# Minibinder substitutions against a bacterial periplasmic heavy metal sensor

The target is a bacterial periplasmic heavy metal sensor.

Target sequence: MRRLFLPLCLGLLAMAAADPARAFDNLNTMDRYQEEVKRQKLGPALGVDQQTVERLLQIDQRYKPLKEQAKKEALASFQQLQQVMRSPSPPEGQVRAILTQMIKARRESLNLQERQLEEEMAVLTPVQQARYLMFLMGLRKQMAQEALNLRGSPQREAKPLAPPRELPVVRPGP

Starting binder sequence: PLSEKGEAFLSVYKALAPDAIDPFDMLDALEEANEYIEKAGYEPVTKEDLEEIYNDLKEEGNDDNAAVAKQLLDLFEAEEE

Backbone model:
């Protein structure tokens, strides 16, 4: 039964390897690439085993939709403010209510970030958490550069890969 | 189909935006993404470009990425007449 998937898997891999028409959408490829970088490099970077890496990925996966929803609500309040401010004499009470909603939405987003941090620190030591934050900062910039390199973008000047391409591996424990 | 510029911009924006928690953070990420693509030889993305990106992704059935483009459009559409 499981051997019936080998031809399909090889076909998919062959399409990806041949890349004859960008068989993978660049946008979806970057999402998978980021996750793969985390799966392969977080362990050495933090000094943690693969089980801990998978726990971190699961925490992130759980918080992403919650943070996305909070961001959508903040954006909706911002749009309401922009619309009300088109008036030459915006209603003061309505403006106050919208500004209050915007502050509440920002607090909710920060609360979600704080909760995610608390869950991560239940799995990581404070030093490992600091290494994780530094890894994510470096990964953010690496992914932005890789997104352009994968496209083969029209470059005005030849530019090597952005420094640094990845965070240094840190030792596990003290 | 999504243009080369649209793919470049949105790929860079998505890499930068995980830290965006409100509309002002989203504007900062959008501005930074434009700086990256300008270094790669593209003009900054306009609102009209975002509309094209959104429509192309919806036509392709790429709903997750279309939602990202829609969020950026929502940032500006409250000012549309």
């Amino acid at each position: 039964m499981r051997r019936l998937f080998l031809p399909l898997c090889l076909g998919l891999l062959a399409m990806a390897a041949a890349d004859p028409a960008r068989a993978f959408d660049n946008l979806n490829t970057m999402d998978r690439y980021q996750e793969e970088v985390k799966r392969q490099k977080l362990g050495p970077a933090l000094g943690v085993d693969q089980q801990t890496v998978e726990r971190l990925l699961q925490i992130d996966q759980r918080y992403k939709p919650l943070k996305e929803q909070a961001k959508k609500e903040a954006l909706a309040s911002f749009q309401q403010l922009q619309q009300v401010m088109r008036s030459p004499s915006p209603p003061e009470g309505q403006v106050r209510a919208i500004l209050t909603q915007m502050i509440k939405a920002r607090r909710e987003s920060l609360n979600l970030q704080e909760r995610q941090l608390e869950e991560e620190m239940a799995v990581l030591t404070p030093v490992q958490q600091a290494r994780y934050l530094m890894f994510l900062m470096g990964l953010r910039k690496q992914m932005a550069q890789e997104a352009l390199n994968l496209r083969g973008s029209p470059q005005r000047e030849a530019k090597p890969l952005a420094p640094p391409r990845e965070l240094p591996v840190v030792r596990p424990g003290p | 189909p999504l243009s080369e510029k649209g793919e470049a911009f949105l790929s860079v924006y998505k890499a930068l935006a995980p830290d965006a928690i409100d509309p002002f953070d989203m504007l900062d990420a959008l501005e930074e993404a434009n700086e990256y693509i300008e270094k790669a030889g593209y003009e900054p993305v306009t609102k009209e470009d975002l509309e094209e990106i959104y429509n192309d992704l919806k036509e392709e059935g790429n709903d997750d990425n279309a939602a990202v483009a829609k969020q950026l459009l929502d940032l500006f559409e409250a000012e549309e007449e």

All structures and binding outcomes here are computed predictions, not measurements.

## 1. Val12Leu

Binder Val12, in helix 1, packs against target Ala144 and Leu148. Val12Leu is likely on par with the parent sequence, which stays. Leucine also reaches target Ala147, but the extra hydrophobic bulk appears to add little.

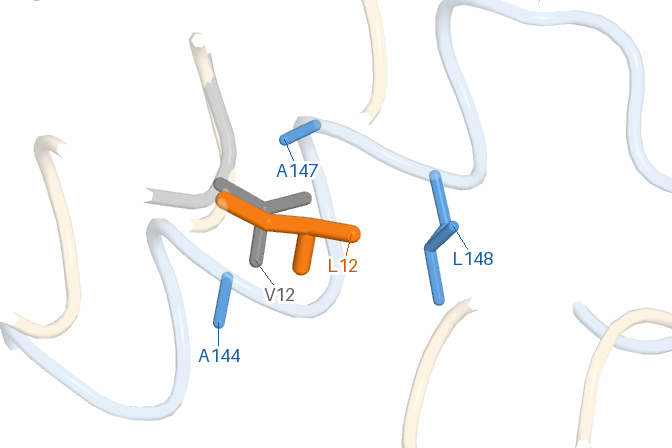
Val12Leu beside target Ala144, Ala147 and Leu148, with the old side chain gray, the new one orange and target residues blue. Each close-up shows one of several predicted models, with close polar atoms joined by dashes; the description keeps to bonds found in a majority of the models.

## 2. Lys14Tyr

Binder Lys14, in helix 1, forms a salt bridge with target Asp31. The predicted affinity with Lys14Tyr exceeds the parent's, so the substitution is kept. Tyrosine rests on target Asn26 and Leu27, where a broad ring probably offers more than an ion pair on a flexible lysine.

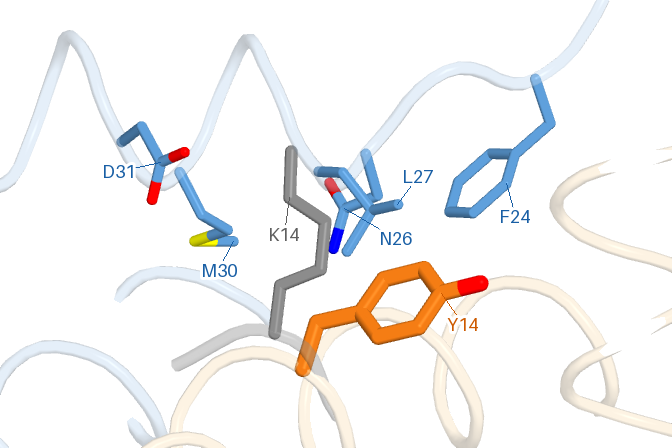
Lys14Tyr with target Asn26, Leu27 and Asp31.

## 3. Asp25Gln

Binder Asp25, in helix 2, now only grazes target Arg106. The binder carrying Asp25Gln is predicted to outperform the parent and replaces it. The longer, neutral amide hydrogen-bonds to target Gln113, as does the backbone of binder Asp19. The pose also shifts, so the benefit may extend beyond these bonds.

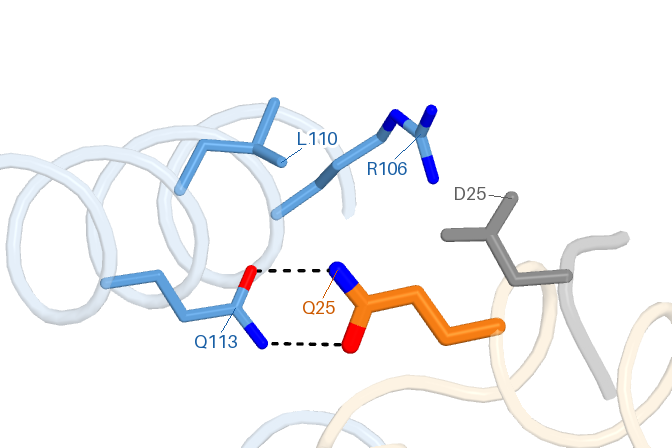
Asp25Gln with target Arg106, Leu110 and Gln113.

## 4. Glu7Asp

Binder Glu7, in helix 1, makes only marginal contact with target Arg151. With Glu7Asp, modelled association seems to improve, and the substitution is carried forward. Aspartate forms a salt bridge with that arginine, suggesting that the shorter side chain places the charge better.

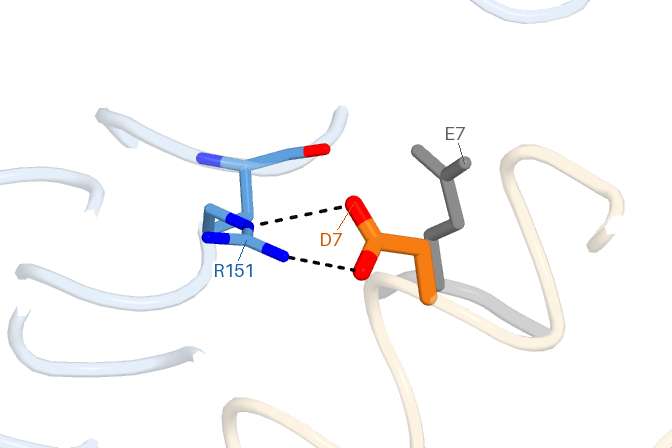
Glu7Asp with target Arg151.

## 5. Ala15Leu and Ala20Asn

Binder Ala15, in helix 1, sits against target Met143 and Ala144, while Ala20, in the following loop, brushes target Lys71. Together, Ala15Leu and Ala20Asn are a large predicted downgrade, and the parent stands. No reliable binding arrangement emerges. Leucine may crowd a snug site, but neither substitution is tested alone.

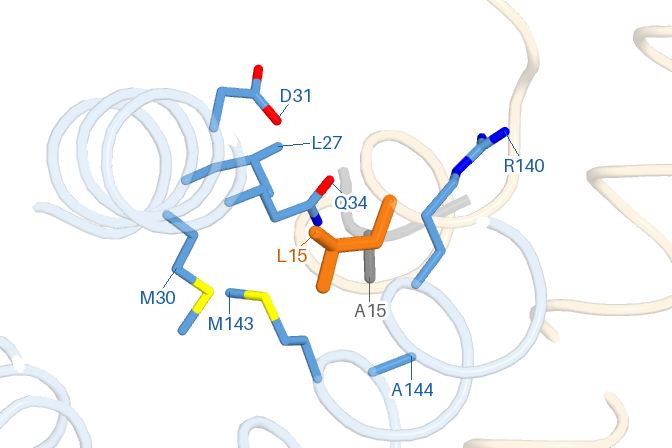
Ala15Leu with target Met30, Arg140, Met143 and Ala144.

## 6. Glu32Lys

Binder Glu32, in helix 2, forms a salt bridge with target Arg140. Compared with the parent, Glu32Lys produces much looser predicted binding and is dropped. The binder can no longer be placed with confidence, plausibly because the charge reversal turns attraction to the arginine into repulsion.

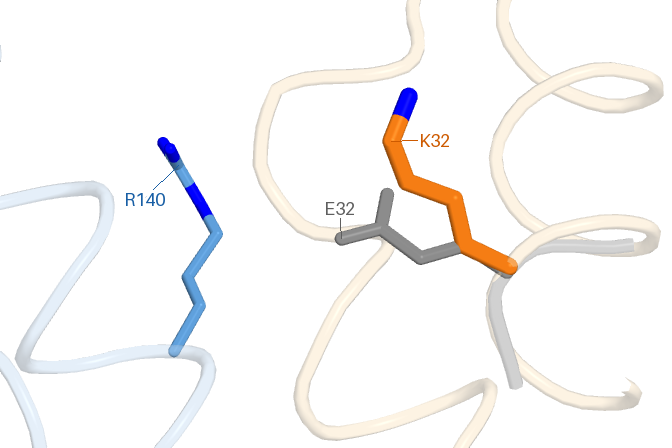
Glu32Lys with target Arg140.

## 7. Ser11Asp

Binder Ser11, in helix 1, lies against target Arg151. Ser11Asp likely makes a far poorer binder and is not kept. Aspartate gains a salt bridge to target Arg151 and a hydrogen bond to target Asn26, but binder Tyr14 loses its packing on target Asp25 and Asn26. The larger, charged group may disturb the ring's seat.

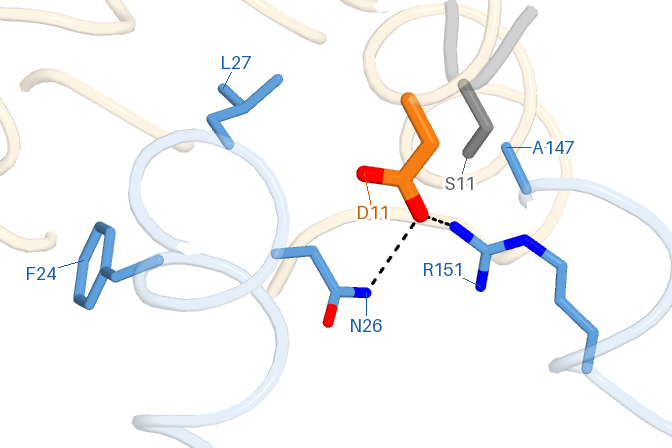
Ser11Asp with target Asn26, Leu27 and Arg151.

## 8. Asp19Gly

Binder Asp19, in the loop after helix 1, has a salt bridge to target Arg140 and a backbone hydrogen bond to target Gln113. The computed affinity with Asp19Gly roughly equals that of the parent, which remains. Glycine keeps only the backbone bond, so this salt bridge seems dispensable.

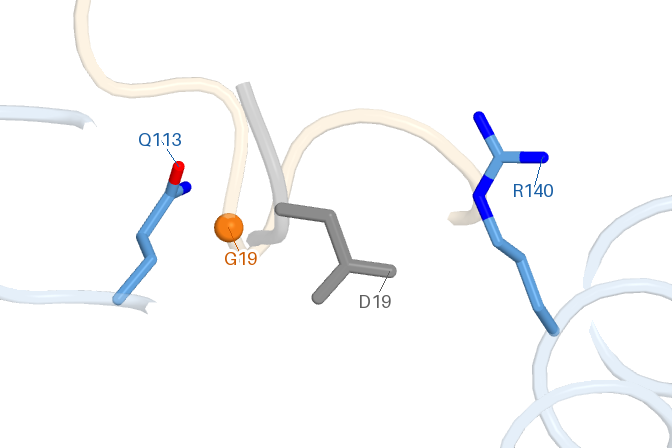
Asp19Gly with target Gln113 and Arg140.

## 9. Ala40Leu

Binder Ala40, in the loop after helix 2, touches target Leu148. The Ala40Leu variant is expected to match the parent and is set aside. Leucine also reaches target Gly152, but binder Val12 loses contact with target Leu148, so gains and losses may cancel.

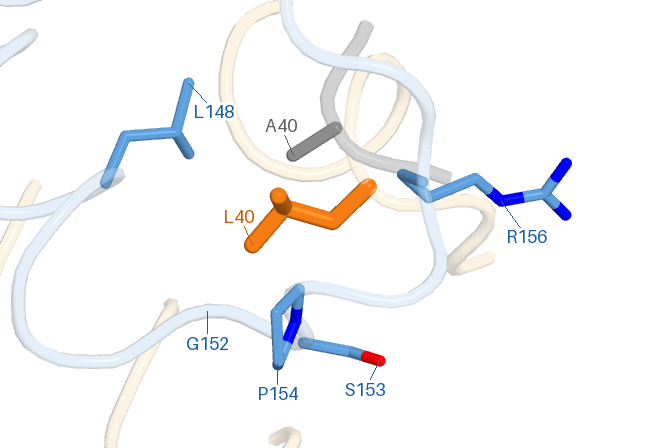
Ala40Leu with target Leu148 and Gly152.

## 10. Asp22Asn

Binder Asp22, just before helix 2, forms a salt bridge with target Arg106. With Asp22Asn, predicted association seems to hold, and the parent is unchanged. Asparagine hydrogen-bonds to target Ser109 instead, which may make up for the lost ion pair.

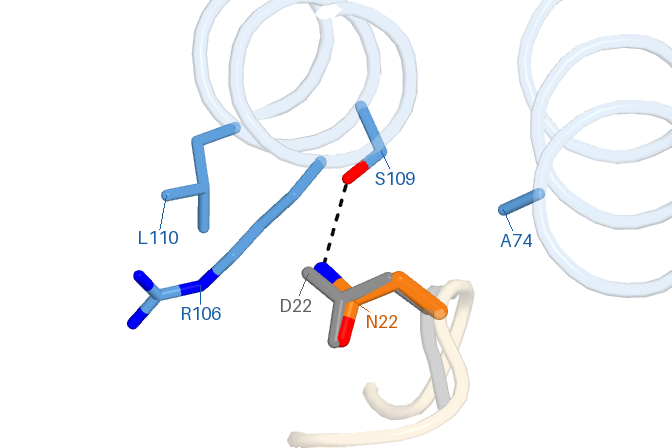
Asp22Asn with target Arg106 and Ser109.

## 11. Ile21Ser and Pro23Tyr

Binder loop residue Ile21 packs on target Lys67, Ser109 and Gln113, and Pro23, at the start of helix 2, on target Ala74 and Phe78. Think of Ile21Ser with Pro23Tyr as a large predicted downgrade; the pair is discarded.

The pose shifts. Serine touches target Lys71 and hydrogen-bonds to target Ser109, while tyrosine retains only target Phe78. Removing isoleucine's hydrophobic bulk or proline's compact ring could each be responsible.

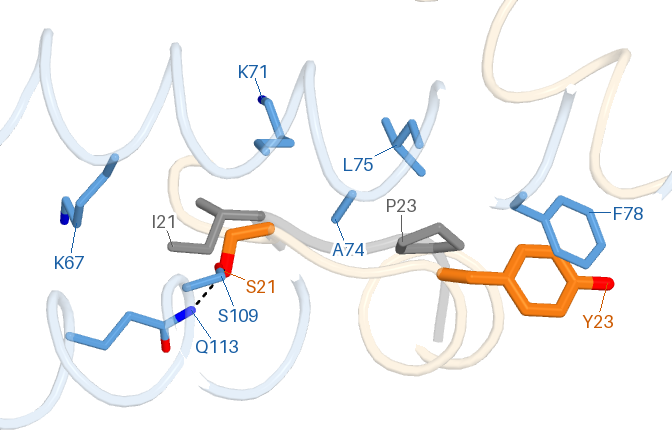
Ile21Ser and Pro23Tyr with target Lys67, Ala74, Phe78, Ser109 and Gln113.

## 12. Tyr14Gln

Binder Tyr14 covers target Asp25, Asn26 and Leu27. Relative to the parent, Tyr14Gln gives much weaker modelled binding, so tyrosine stays. Glutamine merely skims target Met30. Like the original lysine, it seems unable to supply the ring's flat packing surface.

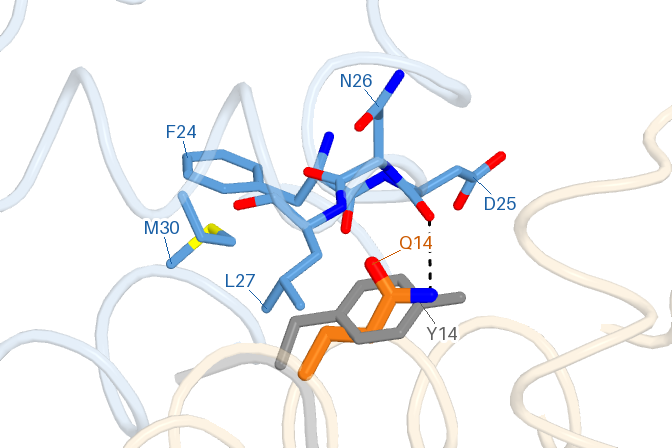
Tyr14Gln with target Asp25, Asn26, Leu27 and Met30.

## 13. Pro23Ala

Binder Pro23 nestles against target Ala74 and Phe78. Pro23Ala is likely a far poorer binder than the parent and is dropped. Alanine, like tyrosine in step 11, touches only target Phe78. Proline probably both fits this nonpolar patch and stiffens the start of helix 2.

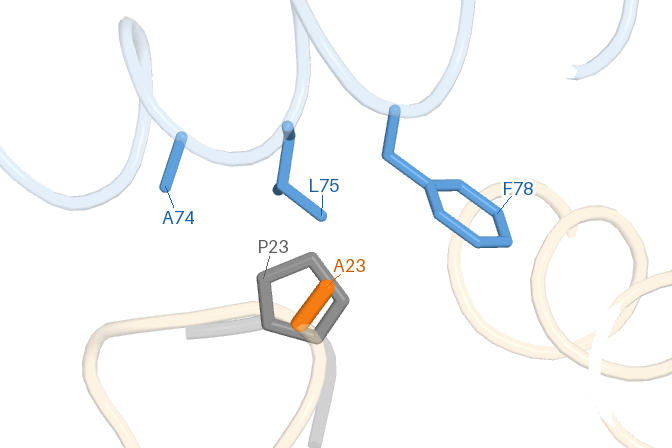
Pro23Ala with target Ala74, Leu75 and Phe78.

## 14. Ala8Arg

Binder Ala8, in helix 1, lightly contacts target Leu148 and Gly152. The predicted affinity with Ala8Arg trails the parent's by a wide margin, and alanine is retained. Arginine packs on target Leu148, but the pose shifts and binder Tyr14 slips off target Asp25 and Asn26. Its bulk or positive charge may displace the helix.

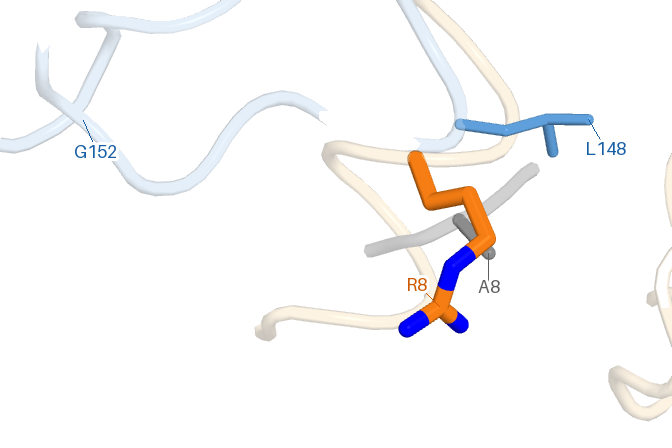
Ala8Arg with target Leu148 and Gly152.

## 15. Ser11Ala and Pro18Val

Binder Ser11 rests on target Arg151, and Pro18, at the end of helix 1, barely reaches target Gln34. The binder carrying Ser11Ala and Pro18Val is predicted to outperform the parent, and both are kept.

Alanine preserves the arginine contact, while valine packs on target Met30 and Asp31. Binder Tyr14 and Ala15 also gain contact with target Met30. Closer nonpolar packing may explain the gain, though it cannot be assigned to either substitution.

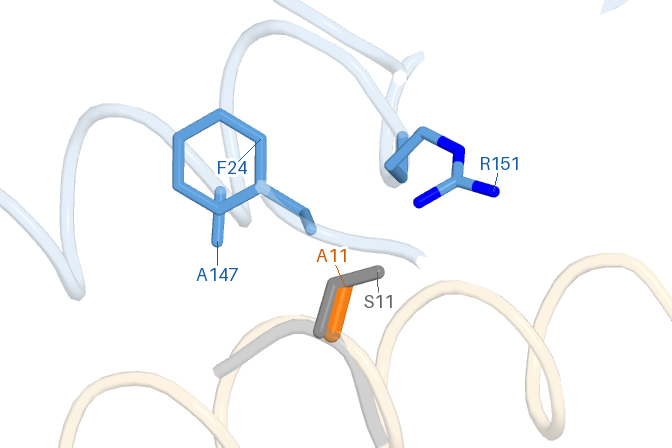
Ser11Ala with target Phe24, Ala147 and Arg151.

## 16. Ala11Gln and Glu77Met

Binder Ala11 packs on target Arg151, and Glu77, in helix 4, grazes target Gln82 and Arg86. With Ala11Gln and Glu77Met, modelled association seems to deteriorate sharply, so neither is kept.

Glutamine adds contact with target Phe24, methionine finds no stable partner, and binder Val12 loses target Ala147. Crowding at position 11 would agree with step 7, but Glu77Met may also contribute.

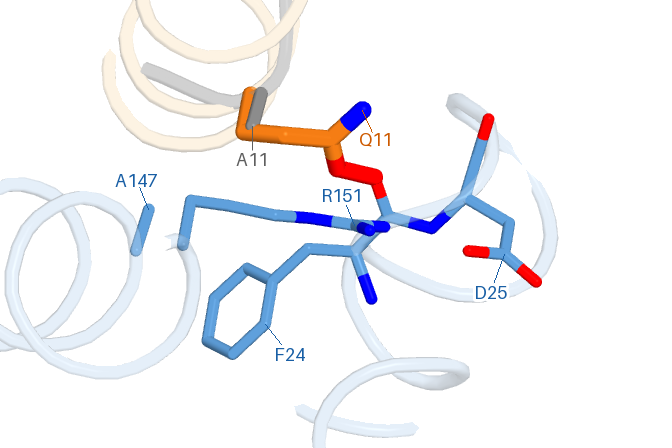
Ala11Gln with target Phe24, Ala147 and Arg151.

## 17. Ile21Val

Binder Ile21 packs on target Lys67, Ser109 and Gln113, with a backbone hydrogen bond to target Ser109. Ile21Val is neutral for predicted binding, and the parent stays. Valine preserves all these contacts, so a slightly smaller branched side chain apparently suffices.

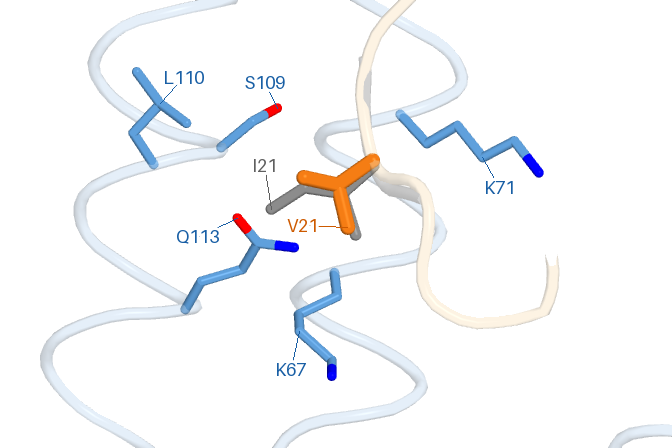
Ile21Val with target Lys67, Ser109 and Gln113.

## What the target wants from a binder

The best design comes from step 15 and carries Glu7Asp, Ser11Ala, Lys14Tyr, Pro18Val and Asp25Gln. It is predicted to bind far better than the starting design, with a confidently modelled interface.

Final binder sequence: PLSEKGDAFLAVYYALAVDAIDPFQMLDALEEANEYIEKAGYEPVTKEDLEEIYNDLKEEGNDDNAAVAKQLLDLFEAEEE

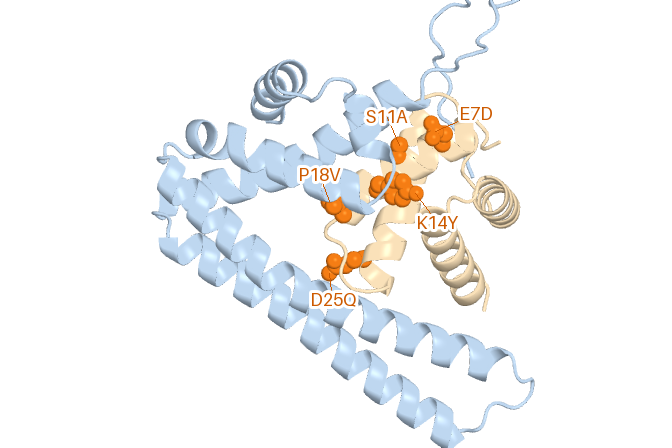
The final complex, with the target pale blue, the binder pale orange and side chains that differ from the start as orange spheres.

Along binder helix 1, the predictions favor an aromatic ring at position 14, lying over target residues 25 to 27 and Met30. They also favor aspartate at 7, facing target Arg151, and small side chains at 8, 11 and probably 15. Valine at 18 suits the surface around target Met30, although it is only tested together with Ala11.

In the binder's following loop and helix 2, they favor a branched hydrophobic residue at 21 and proline at 23, against target Ala74, Leu75 and Phe78. Glutamine at 25 pairs with target Gln113, and an acidic residue at 32 with target Arg140. The binder's charges at 19 and 22 appear individually dispensable, and leucine at 12 or 40 brings no predicted benefit.

The predictions argue against reversing the charge at binder position 32, replacing Pro23 or Tyr14, and crowding the small positions of helix 1. A new contact seems to be a poor trade when it unseats the Tyr14 ring.